# Reading a Designed Interface, Swap by Swap

The target is a DUF5055 domain-containing protein from Olsenella.

Target sequence: MAEKKKQDEYKPIDELDGIDRVVIECDGKEHVARFTRDSVRKMERGGFKPTMIADFLDGSLTGLEDLVSKFILPAFQLDEPGMRFDEAVELFSAIEDKDELLKALMTLYLRPAKAIMENPTTTGRAKFRLV

Starting binder sequence: HRRRRKMTLLDLFSKFLDLKSEAKRGGDVDELEEELNKAMARLEDDTSDEEALARGRRLRDFFLSFFSRLRRRLARRRQ

A model of the two together, with the target as the first chain:
Amino acid sequence: MAEKKKQDEYKPIDELDGIDRVVIECDGKEHVARFTRDSVRKMERGGFKPTMIADFLDGSLTGLEDLVSKFILPAFQLDEPGMRFDEAVELFSAIEDKDELLKALMTLYLRPAKAIMENPTTTGRAKFRLV
Amino acid sequence: HRRRRKMTLLDLFSKFLDLKSEAKRGGDVDELEEELNKAMARLEDDTSDEEALARGRRLRDFFLSFFSRLRRRLARRRQ
Repeated sequence: MAEKKKQDEYKPIDELDGIDRVVIECDGKEHVARFTRDSVRKMERGGFKPTMIADFLDGSLTGLEDLVSKFILPAFQLDEPGMRFDEAVELFSAIEDKDELLKALMTLYLRPAKAIMENPTTTGRAKFRLV
Repeated sequence: HRRRRKMTLLDLFSKFLDLKSEAKRGGDVDELEEELNKAMARLEDDTSDEEALARGRRLRDFFLSFFSRLRRRLARRRQ
């Protein structure tokens, strides 16, 4: 019994079942951040890769600005297409739980690709061989 | 003989964020740093992709710098 509780503490990044967006309240206004398959595709066709997040976190101003412009801002622009970079910086700066926000957004970002690679109901229905 | 899901670079990053959050909430910094190094070792076991490993090590060093600053802050509060 105690080992099952301990095992629950080591969840992978995709443990947000049933949650499809983040809602942030700032100064009496709500902001929604989320991703869809189409928004992720557009970001990646523009050159973004999720491993770039590791490159952005180097302690530099430009790294943080790239984190916001290339990852955070697109998440808000899905529901607020007019949001500007400076507004996204201010919103990100105002959030107390930045680490939890980043974890949630990374989880949401990865869902479309994970569905392709790790769908247990369809994986294995086709075989290939090398000739 | 159950096989755990392989750790990815983003799994490592998520774990590092959790450890940082626990340290902010007053968790034992030495124990959390040990957990951080264990997670990096697990990534090293789970992948041979040298670019992912290099990124993981930069993330590790970034988060270790946070723990070092936190230790200094806690030491000043006791003085």

Every structure and every binding effect below is a computational prediction; none comes from a laboratory measurement.

## L9F

What happens when Leu9, in the binder's helix 1, becomes phenylalanine?

Prediction: L9F leaves predicted binding unchanged, so the starting design remains the current lead. Leu9 rests against the target's Thr51. Phe9 keeps that contact and adds the target's Ala54, while the whole pose shifts and the binder's Leu10 and Arg55 pick up contacts of their own. The larger aromatic ring finds more to touch, but the shift probably offsets the benefit.

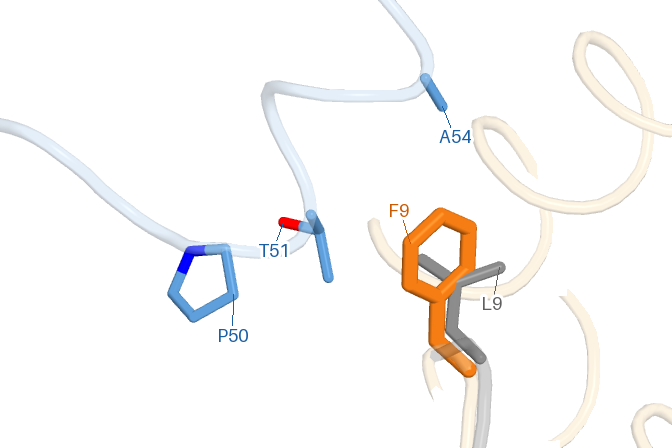
L9F beside the target's Pro50, Thr51 and Ala54, with the old side chain in gray, the new one in orange and target residues in blue. The close-ups each come from a single predicted structure, whose polar contacts are dashed; some don't hold up in repeat predictions, and the text doesn't count them.

## R55L

Arg55 is in the binder's helix 3. What if it becomes leucine, trading a positive charge for a nonpolar side chain?

Prediction: R55L is inferior by the score and is set aside. In the current lead, Arg55 lies against the target's Asp55 and forms a salt bridge with it. The model of the variant does not settle into a dependable pose, so its new contacts can't be read. A likely reason for the drop is charge: leucine cannot pair with an acidic residue.

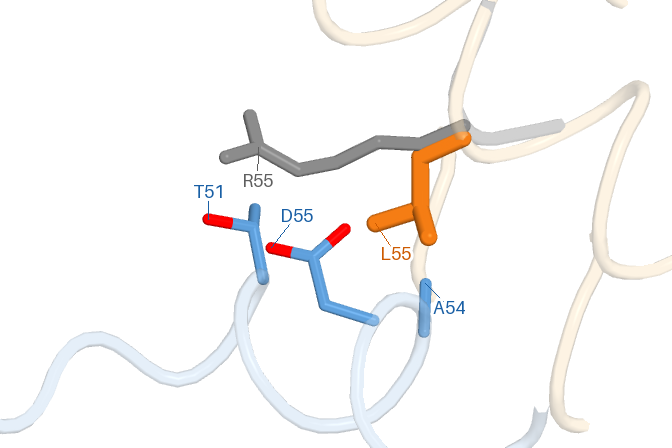
R55L, with the variant laid onto the earlier design's pose, near the target's Thr51, Ala54 and Asp55.

## S14V

Ser14 sits in the middle of helix 1. Does a small nonpolar side chain, valine, do better there?

Prediction: S14V scores level with the current lead, which stays as it was. Ser14 has only marginal contact with the target's Lys103 and Met106. Val14 rests more firmly on Lys103, but not on Met106. The added nonpolar surface is modest, which may be why the prediction does not move.

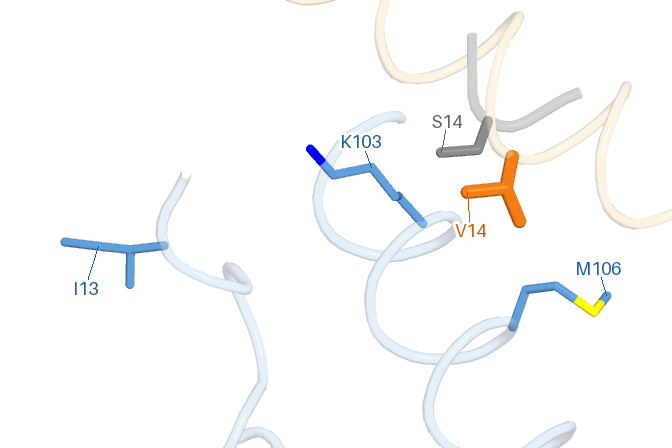
S14V beside the target's Ile13, Lys103 and Met106.

## D11N

What if Asp11, also in helix 1, loses its negative charge and becomes asparagine?

Prediction: binding is computed to be unchanged, and the swap is not carried forward. Neither Asp11 nor Asn11 holds a steady contact with the target. The binder's Arg55 gains a hydrogen bond to the target's Thr51, yet the score does not reflect it. Charge at position 11 seems to matter little, presumably because the residue has no settled partner.

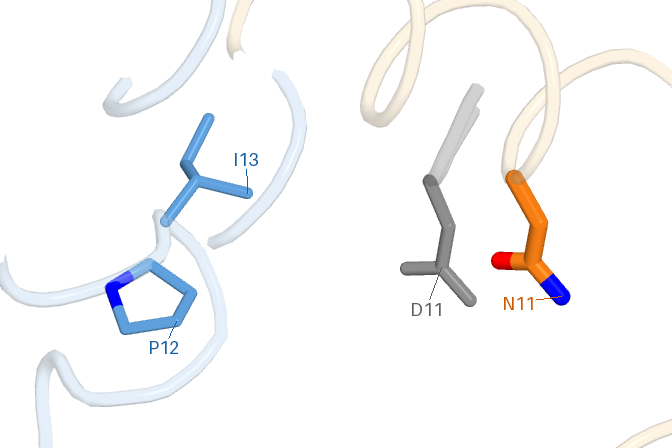
D11N, with the target's Pro12 and Ile13 drawn.

## K15S

Would replacing Lys15 of helix 1 with the shorter, uncharged serine make a difference?

Prediction: K15S is neither favorable nor unfavorable, and the current lead stands. The target has no steady contact with this position before or after the swap. With no interaction to lose, a change of both size and charge is probably tolerated.

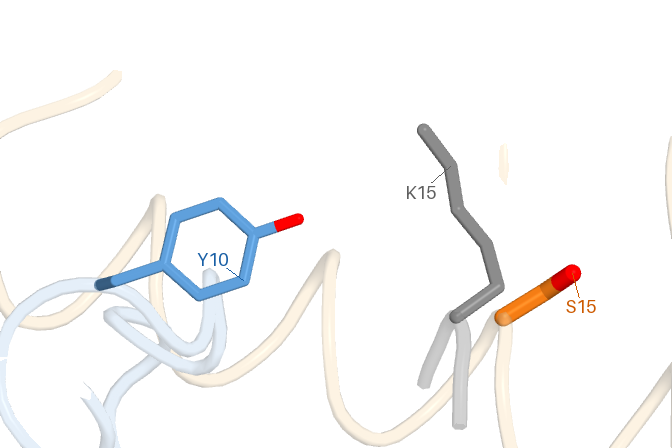
K15S, with the target's Tyr10 drawn.

## S14M

Back to position 14: what does methionine, longer than valine, do in place of Ser14?

Prediction: S14M is superior by the score and becomes the current lead. Where Ser14 only grazed the target, Met14 rests on both Lys103 and Met106. The binder's Phe13 gives up its own contact with Met106 in exchange. The likely gain is nonpolar contact: methionine reaches both target residues, whereas valine settled on only one.

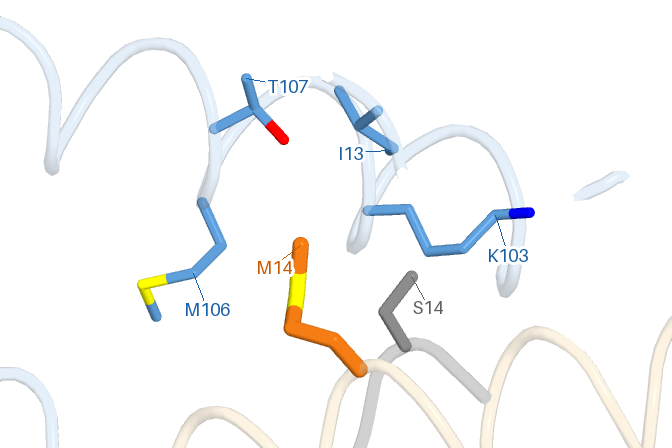
S14M beside the target's Ile13, Lys103, Met106 and Thr107.

## K20R

Lys20 is farther along helix 1. Does it matter if one positively charged side chain, arginine, replaces another?

Prediction: predicted binding is unchanged, so Lys20 stays. Lys20 both lies against the target's Asp99 and forms a salt bridge with it. Arg20 keeps the salt bridge but loses the closer packing, and the pose shifts. Keeping the positive charge probably explains why the swap costs nothing overall.

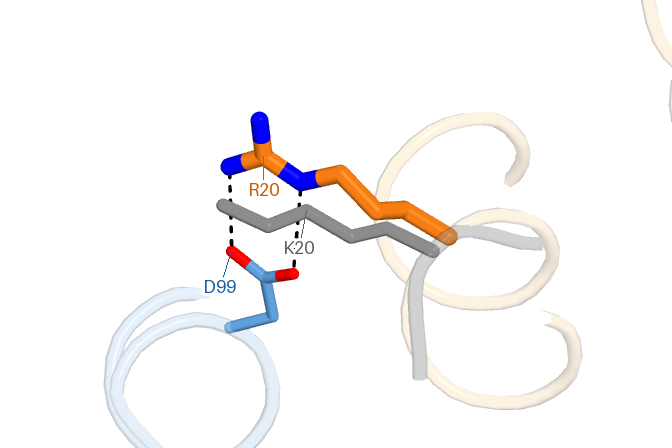
K20R beside the target's Asp99.

## L59W

In helix 3, what if Leu59 becomes tryptophan, a much larger aromatic residue?

Prediction: L59W scores far below the current lead and is dropped. Leu59 nestles against the target's Ala54 and Leu57. With Trp59 the model no longer places the binder with confidence, so no replacement contacts can be described. Size is the plausible problem: a spot that suits leucine may have no room for tryptophan.

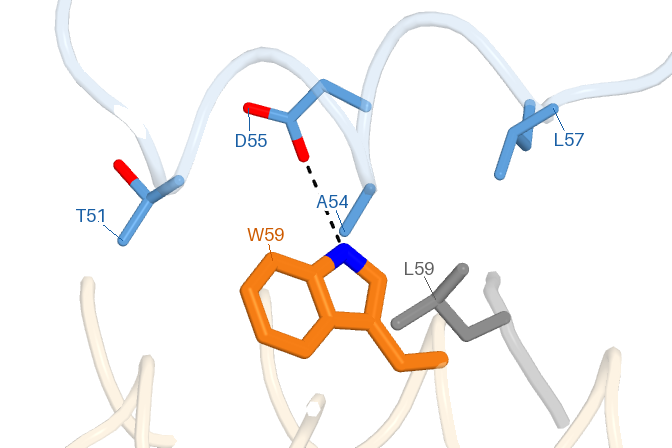
L59W near the target's Thr51, Ala54, Asp55 and Leu57.

## L19Q and R58E

Two swaps arrive together: Leu19 in helix 1 becomes glutamine, and Arg58 in helix 3 becomes glutamate. How does the pair fare?

Prediction: the pair is computed to be strongly unfavorable, and neither swap is kept. Leu19 has no steady contact with the target, while Arg58 forms a salt bridge with the target's Asp55. The variant has no trustworthy pose. Glu58 would place a negative charge where a positive one met Asp55, a likely source of repulsion, but the two swaps were never separated, so the blame can't be assigned.

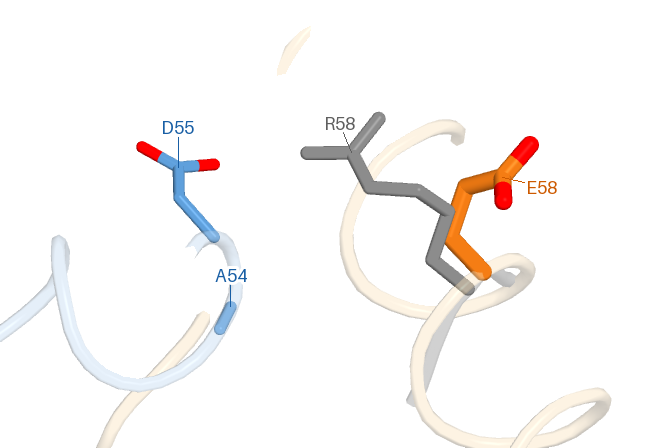
R58E, with the variant laid onto the earlier design's pose, near the target's Ala54 and Asp55.

## M14D

The current lead carries Met14. Could aspartate do better there, with the target's positively charged Lys103 nearby?

Prediction: M14D is inferior by the score, and Met14 stays. Asp14 does form a salt bridge with Lys103, but it gives up the contact Met14 made with the target's Met106. The binder's Phe13 moves back onto Met106. One charge pair apparently does not repay the lost nonpolar contact.

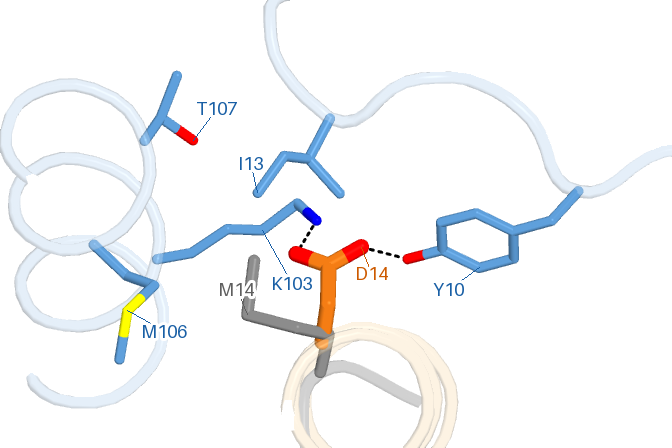
M14D beside the target's Tyr10, Ile13, Lys103, Met106 and Thr107.

## L32A and N37R

Both of these swaps fall in helix 2: Leu32 becomes alanine and Asn37 becomes arginine. Does the target notice?

Prediction: the pair scores the same as the current lead, which is retained. Neither position has a steady target contact before or after. That absence probably explains the flat result, though a combined test cannot rule out two small effects that cancel.

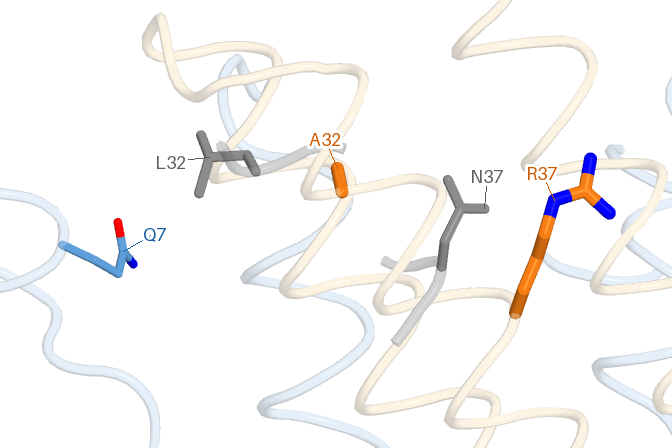
L32A and N37R, with the target's Gln7 drawn.

## L17F

Leu17 lies in the central part of helix 1. What does a larger, aromatic phenylalanine do there?

Prediction: L17F scores below the current lead, so leucine is kept. Leu17 touches the target's Asp99, Leu102 and Lys103. Phe17 holds all three and adds Leu57, yet the binder's Asp18 loses its packing on Lys103 and Arg55 loses its packing on Ala54. The bulkier ring may gain its extra contact at its neighbors' expense.

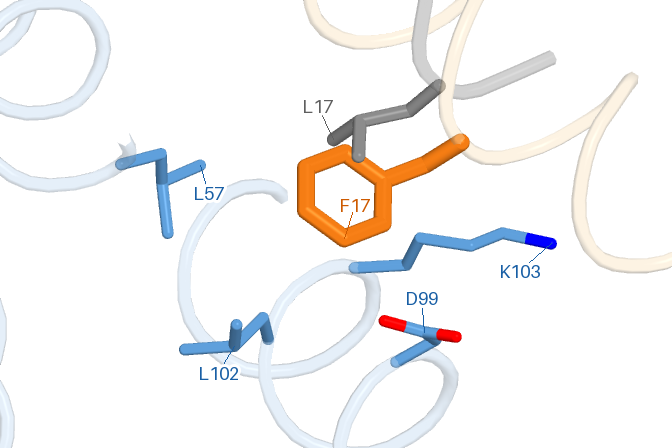
L17F beside the target's Leu57, Asp99, Leu102 and Lys103.

## K24F

What if Lys24, near the end of helix 1, becomes phenylalanine?

Prediction: predicted binding is reduced, and the swap is rejected. Lys24 forms a salt bridge with the target's Asp99; Phe24 finds no steady partner at all. A nonpolar ring is probably a poor match for this acidic neighborhood.

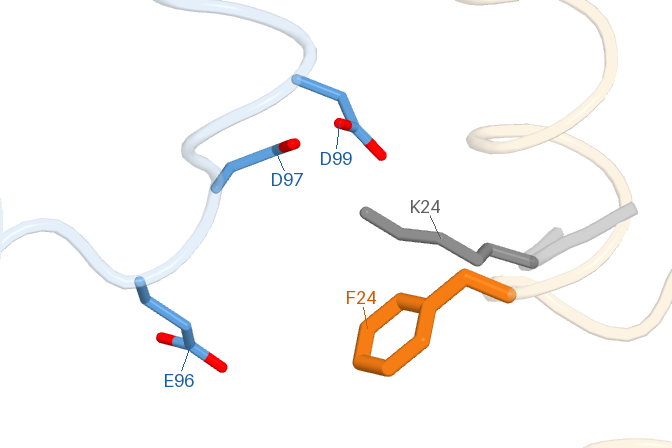
K24F near the target's Glu96, Asp97 and Asp99.

## L17R

Position 17 again: what if Leu17 becomes arginine, long and positively charged?

Prediction: L17R is far inferior by the score, and Leu17 remains. The leucine's contacts with the target's Asp99, Leu102 and Lys103 have no readable replacement, because the model gives no reliable pose. Although Asp99 could in principle attract an arginine, a charged side chain is likely a poor substitute for leucine against Leu102.

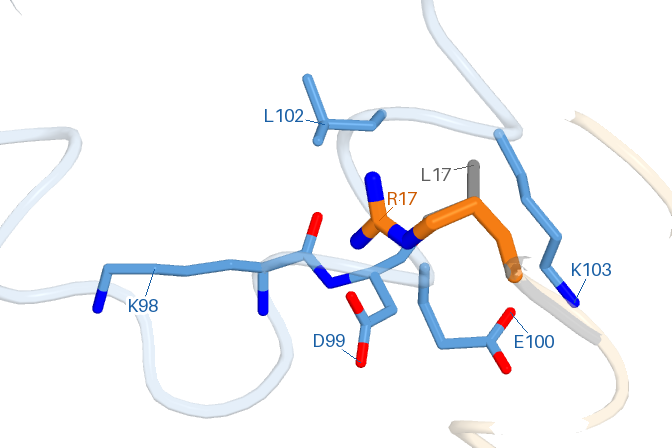
L17R, with the variant laid onto the earlier design's pose, near the target's Lys98, Asp99, Glu100, Leu102 and Lys103.

## L10V

Leu10 sits near the start of helix 1. What follows from trimming it to valine?

Prediction: L10V is computed to be favorable and joins Met14 in the current lead. Leu10 touches the target's Pro50, Thr51, Met106 and Leu110. Val10 keeps the first three and loses Leu110. The contact list shows a loss rather than a gain, so it does not explain the improvement.

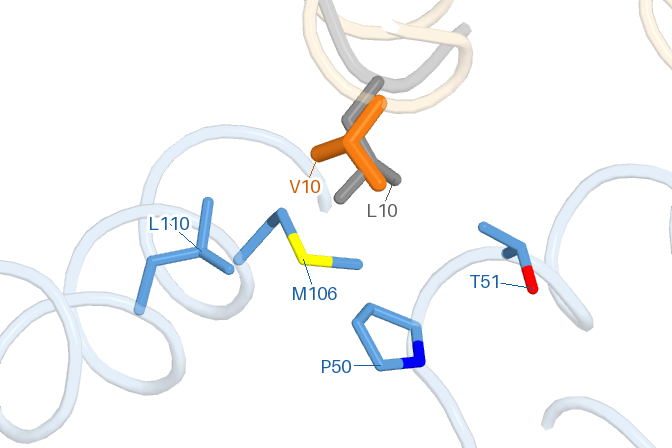
L10V beside the target's Pro50, Thr51, Met106 and Leu110.

## H1S

His1 is in the loop that opens the binder chain. Does it matter if it becomes serine?

Prediction: H1S leaves predicted binding where it was, and the current lead is unaltered. Neither residue has a steady contact with the target, which is probably why the swap is neutral.

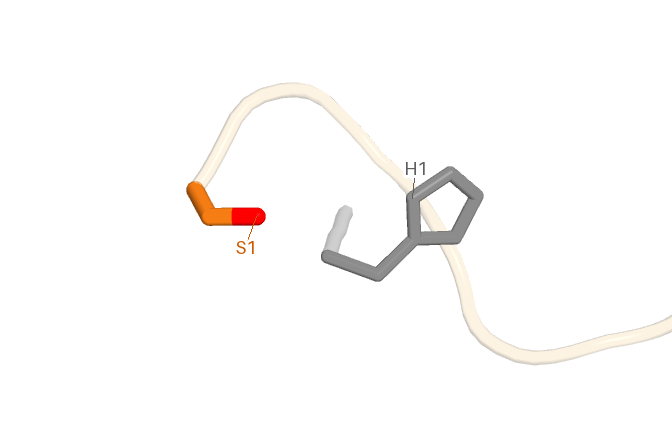
H1S, with the old binder laid onto the new pose and no target residue close enough to be drawn.

## F62M

In helix 3, can the flexible, non-aromatic methionine stand in for Phe62?

Prediction: F62M scores below the current lead, and phenylalanine is kept. Phe62 covers the target's Leu57 and Asp58, while Met62 touches only Leu57. Elsewhere, the binder's Arg42 gains a contact with the target's Tyr10, but Arg55 loses its hydrogen bond to Thr51. The aromatic ring probably covers this loop better than methionine does.

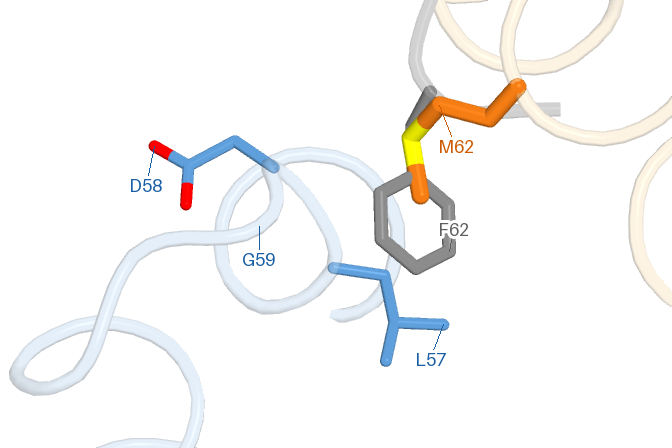
F62M beside the target's Leu57, Asp58 and Gly59.

## R3G and F13I

Two swaps come as a pair: Arg3, in the opening loop, becomes glycine, and Phe13, in helix 1, becomes isoleucine. What do they do together?

Prediction: the pair scores far above the current lead, and both swaps are carried forward. Position 3 has no steady target contact either way. Phe13 rests on the target's Ile53 and Leu57; Ile13 keeps Ile53, leaves Leu57, and adds Ala54 and Met106. The pose shifts too: Leu9 gains Ala54 and Ser21 gains Glu100, but Leu17 loses Lys103 and the binder's Asp18 ends up near the like-charged Glu100. The smaller nonpolar side chain may fit better, though the credit can't be divided between the two swaps.

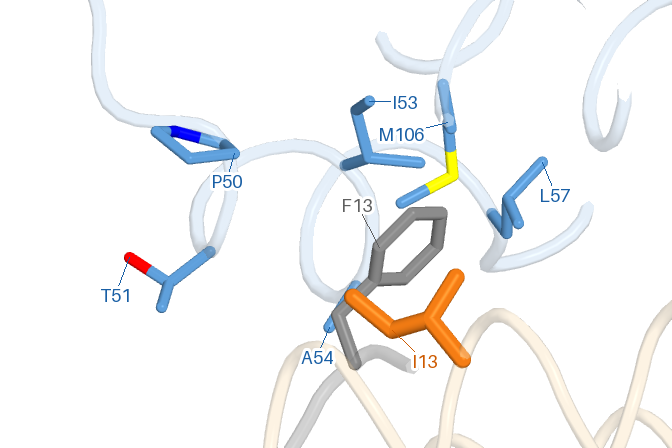
F13I beside the target's Pro50, Thr51, Ile53, Ala54, Leu57 and Met106.

## D11V and K24N

Both swaps are in helix 1: Asp11 becomes valine and Lys24 becomes asparagine. Is the pair tolerated?

Prediction: binding is computed to be unchanged, and neither swap is adopted. Position 11 again has no steady partner. Asn24 only grazes the target's Asp99, where Lys24 forms a salt bridge, and Met14 loses its contact with Lys103. Polar asparagine may be easier to accommodate here than phenylalanine, but the paired swap leaves that uncertain.

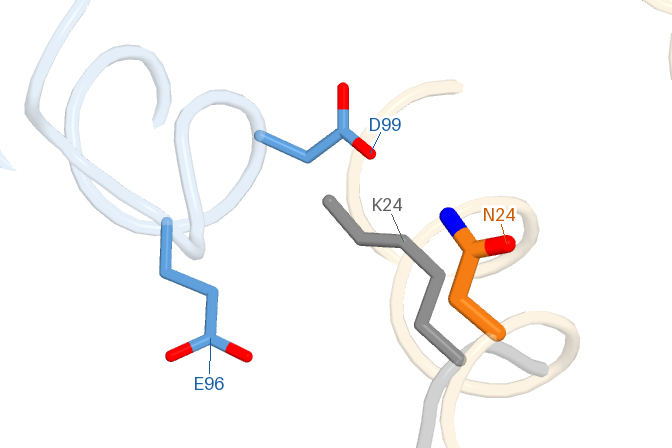
K24N beside the target's Glu96 and Asp99.

## The design that emerges

The best design combines S14M, L10V, R3G and F13I, and its predicted binding is far better than the starting design's.

Final binder sequence: HRGRRKMTLVDLIMKFLDLKSEAKRGGDVDELEEELNKAMARLEDDTSDEEALARGRRLRDFFLSFFSRLRRRLARRRQ

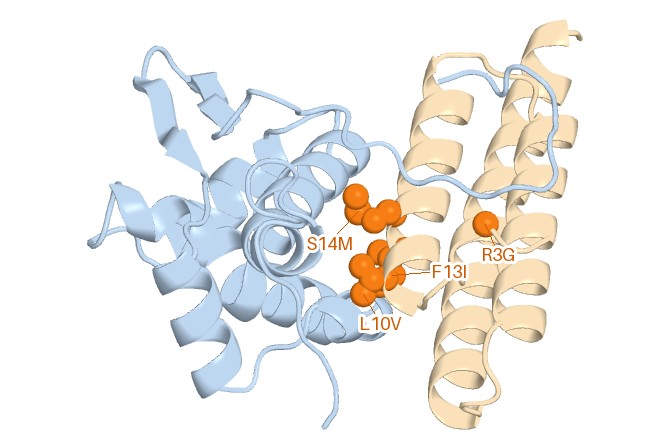
The whole final complex, with the target in pale blue, the binder in pale orange and the side chains that differ from the start as orange spheres.

## What this target wants from a binder

The predictions favor a nonpolar stripe along helix 1, formed by Leu9, Val10, Ile13, Met14 and Leu17. It faces target residues that include Thr51, Ile53, Ala54, Leu102 and Met106. Fit matters more than bulk: methionine is preferred at 14, valine at 10 and leucine at 17, while phenylalanine at 9 brings nothing extra. Isoleucine at 13 looks promising, but it was tested only alongside R3G.

Helix 3 adds Leu59 and Phe62 against the target's Ala54, Leu57 and Asp58. The predictions favor leucine over tryptophan at 59 and an aromatic ring over methionine at 62.

Around these patches, positive charge suits the target's acidic residues. Arg55 pairs with Asp55, and Lys20 with Asp99, where arginine serves equally well. Lys24 also pairs with Asp99, but its charge may be dispensable, since asparagine was tolerated alongside D11V.

What to avoid, on these predictions, is a charged residue at 14 or 17, a nonpolar one at 24 or 55, and oversized rings at 17 and 59. Glutamate at 58 is suspect but unproven, because it was tested only with L19Q. Positions 1, 11 and 15 appear free to vary, at least for the swaps tried here.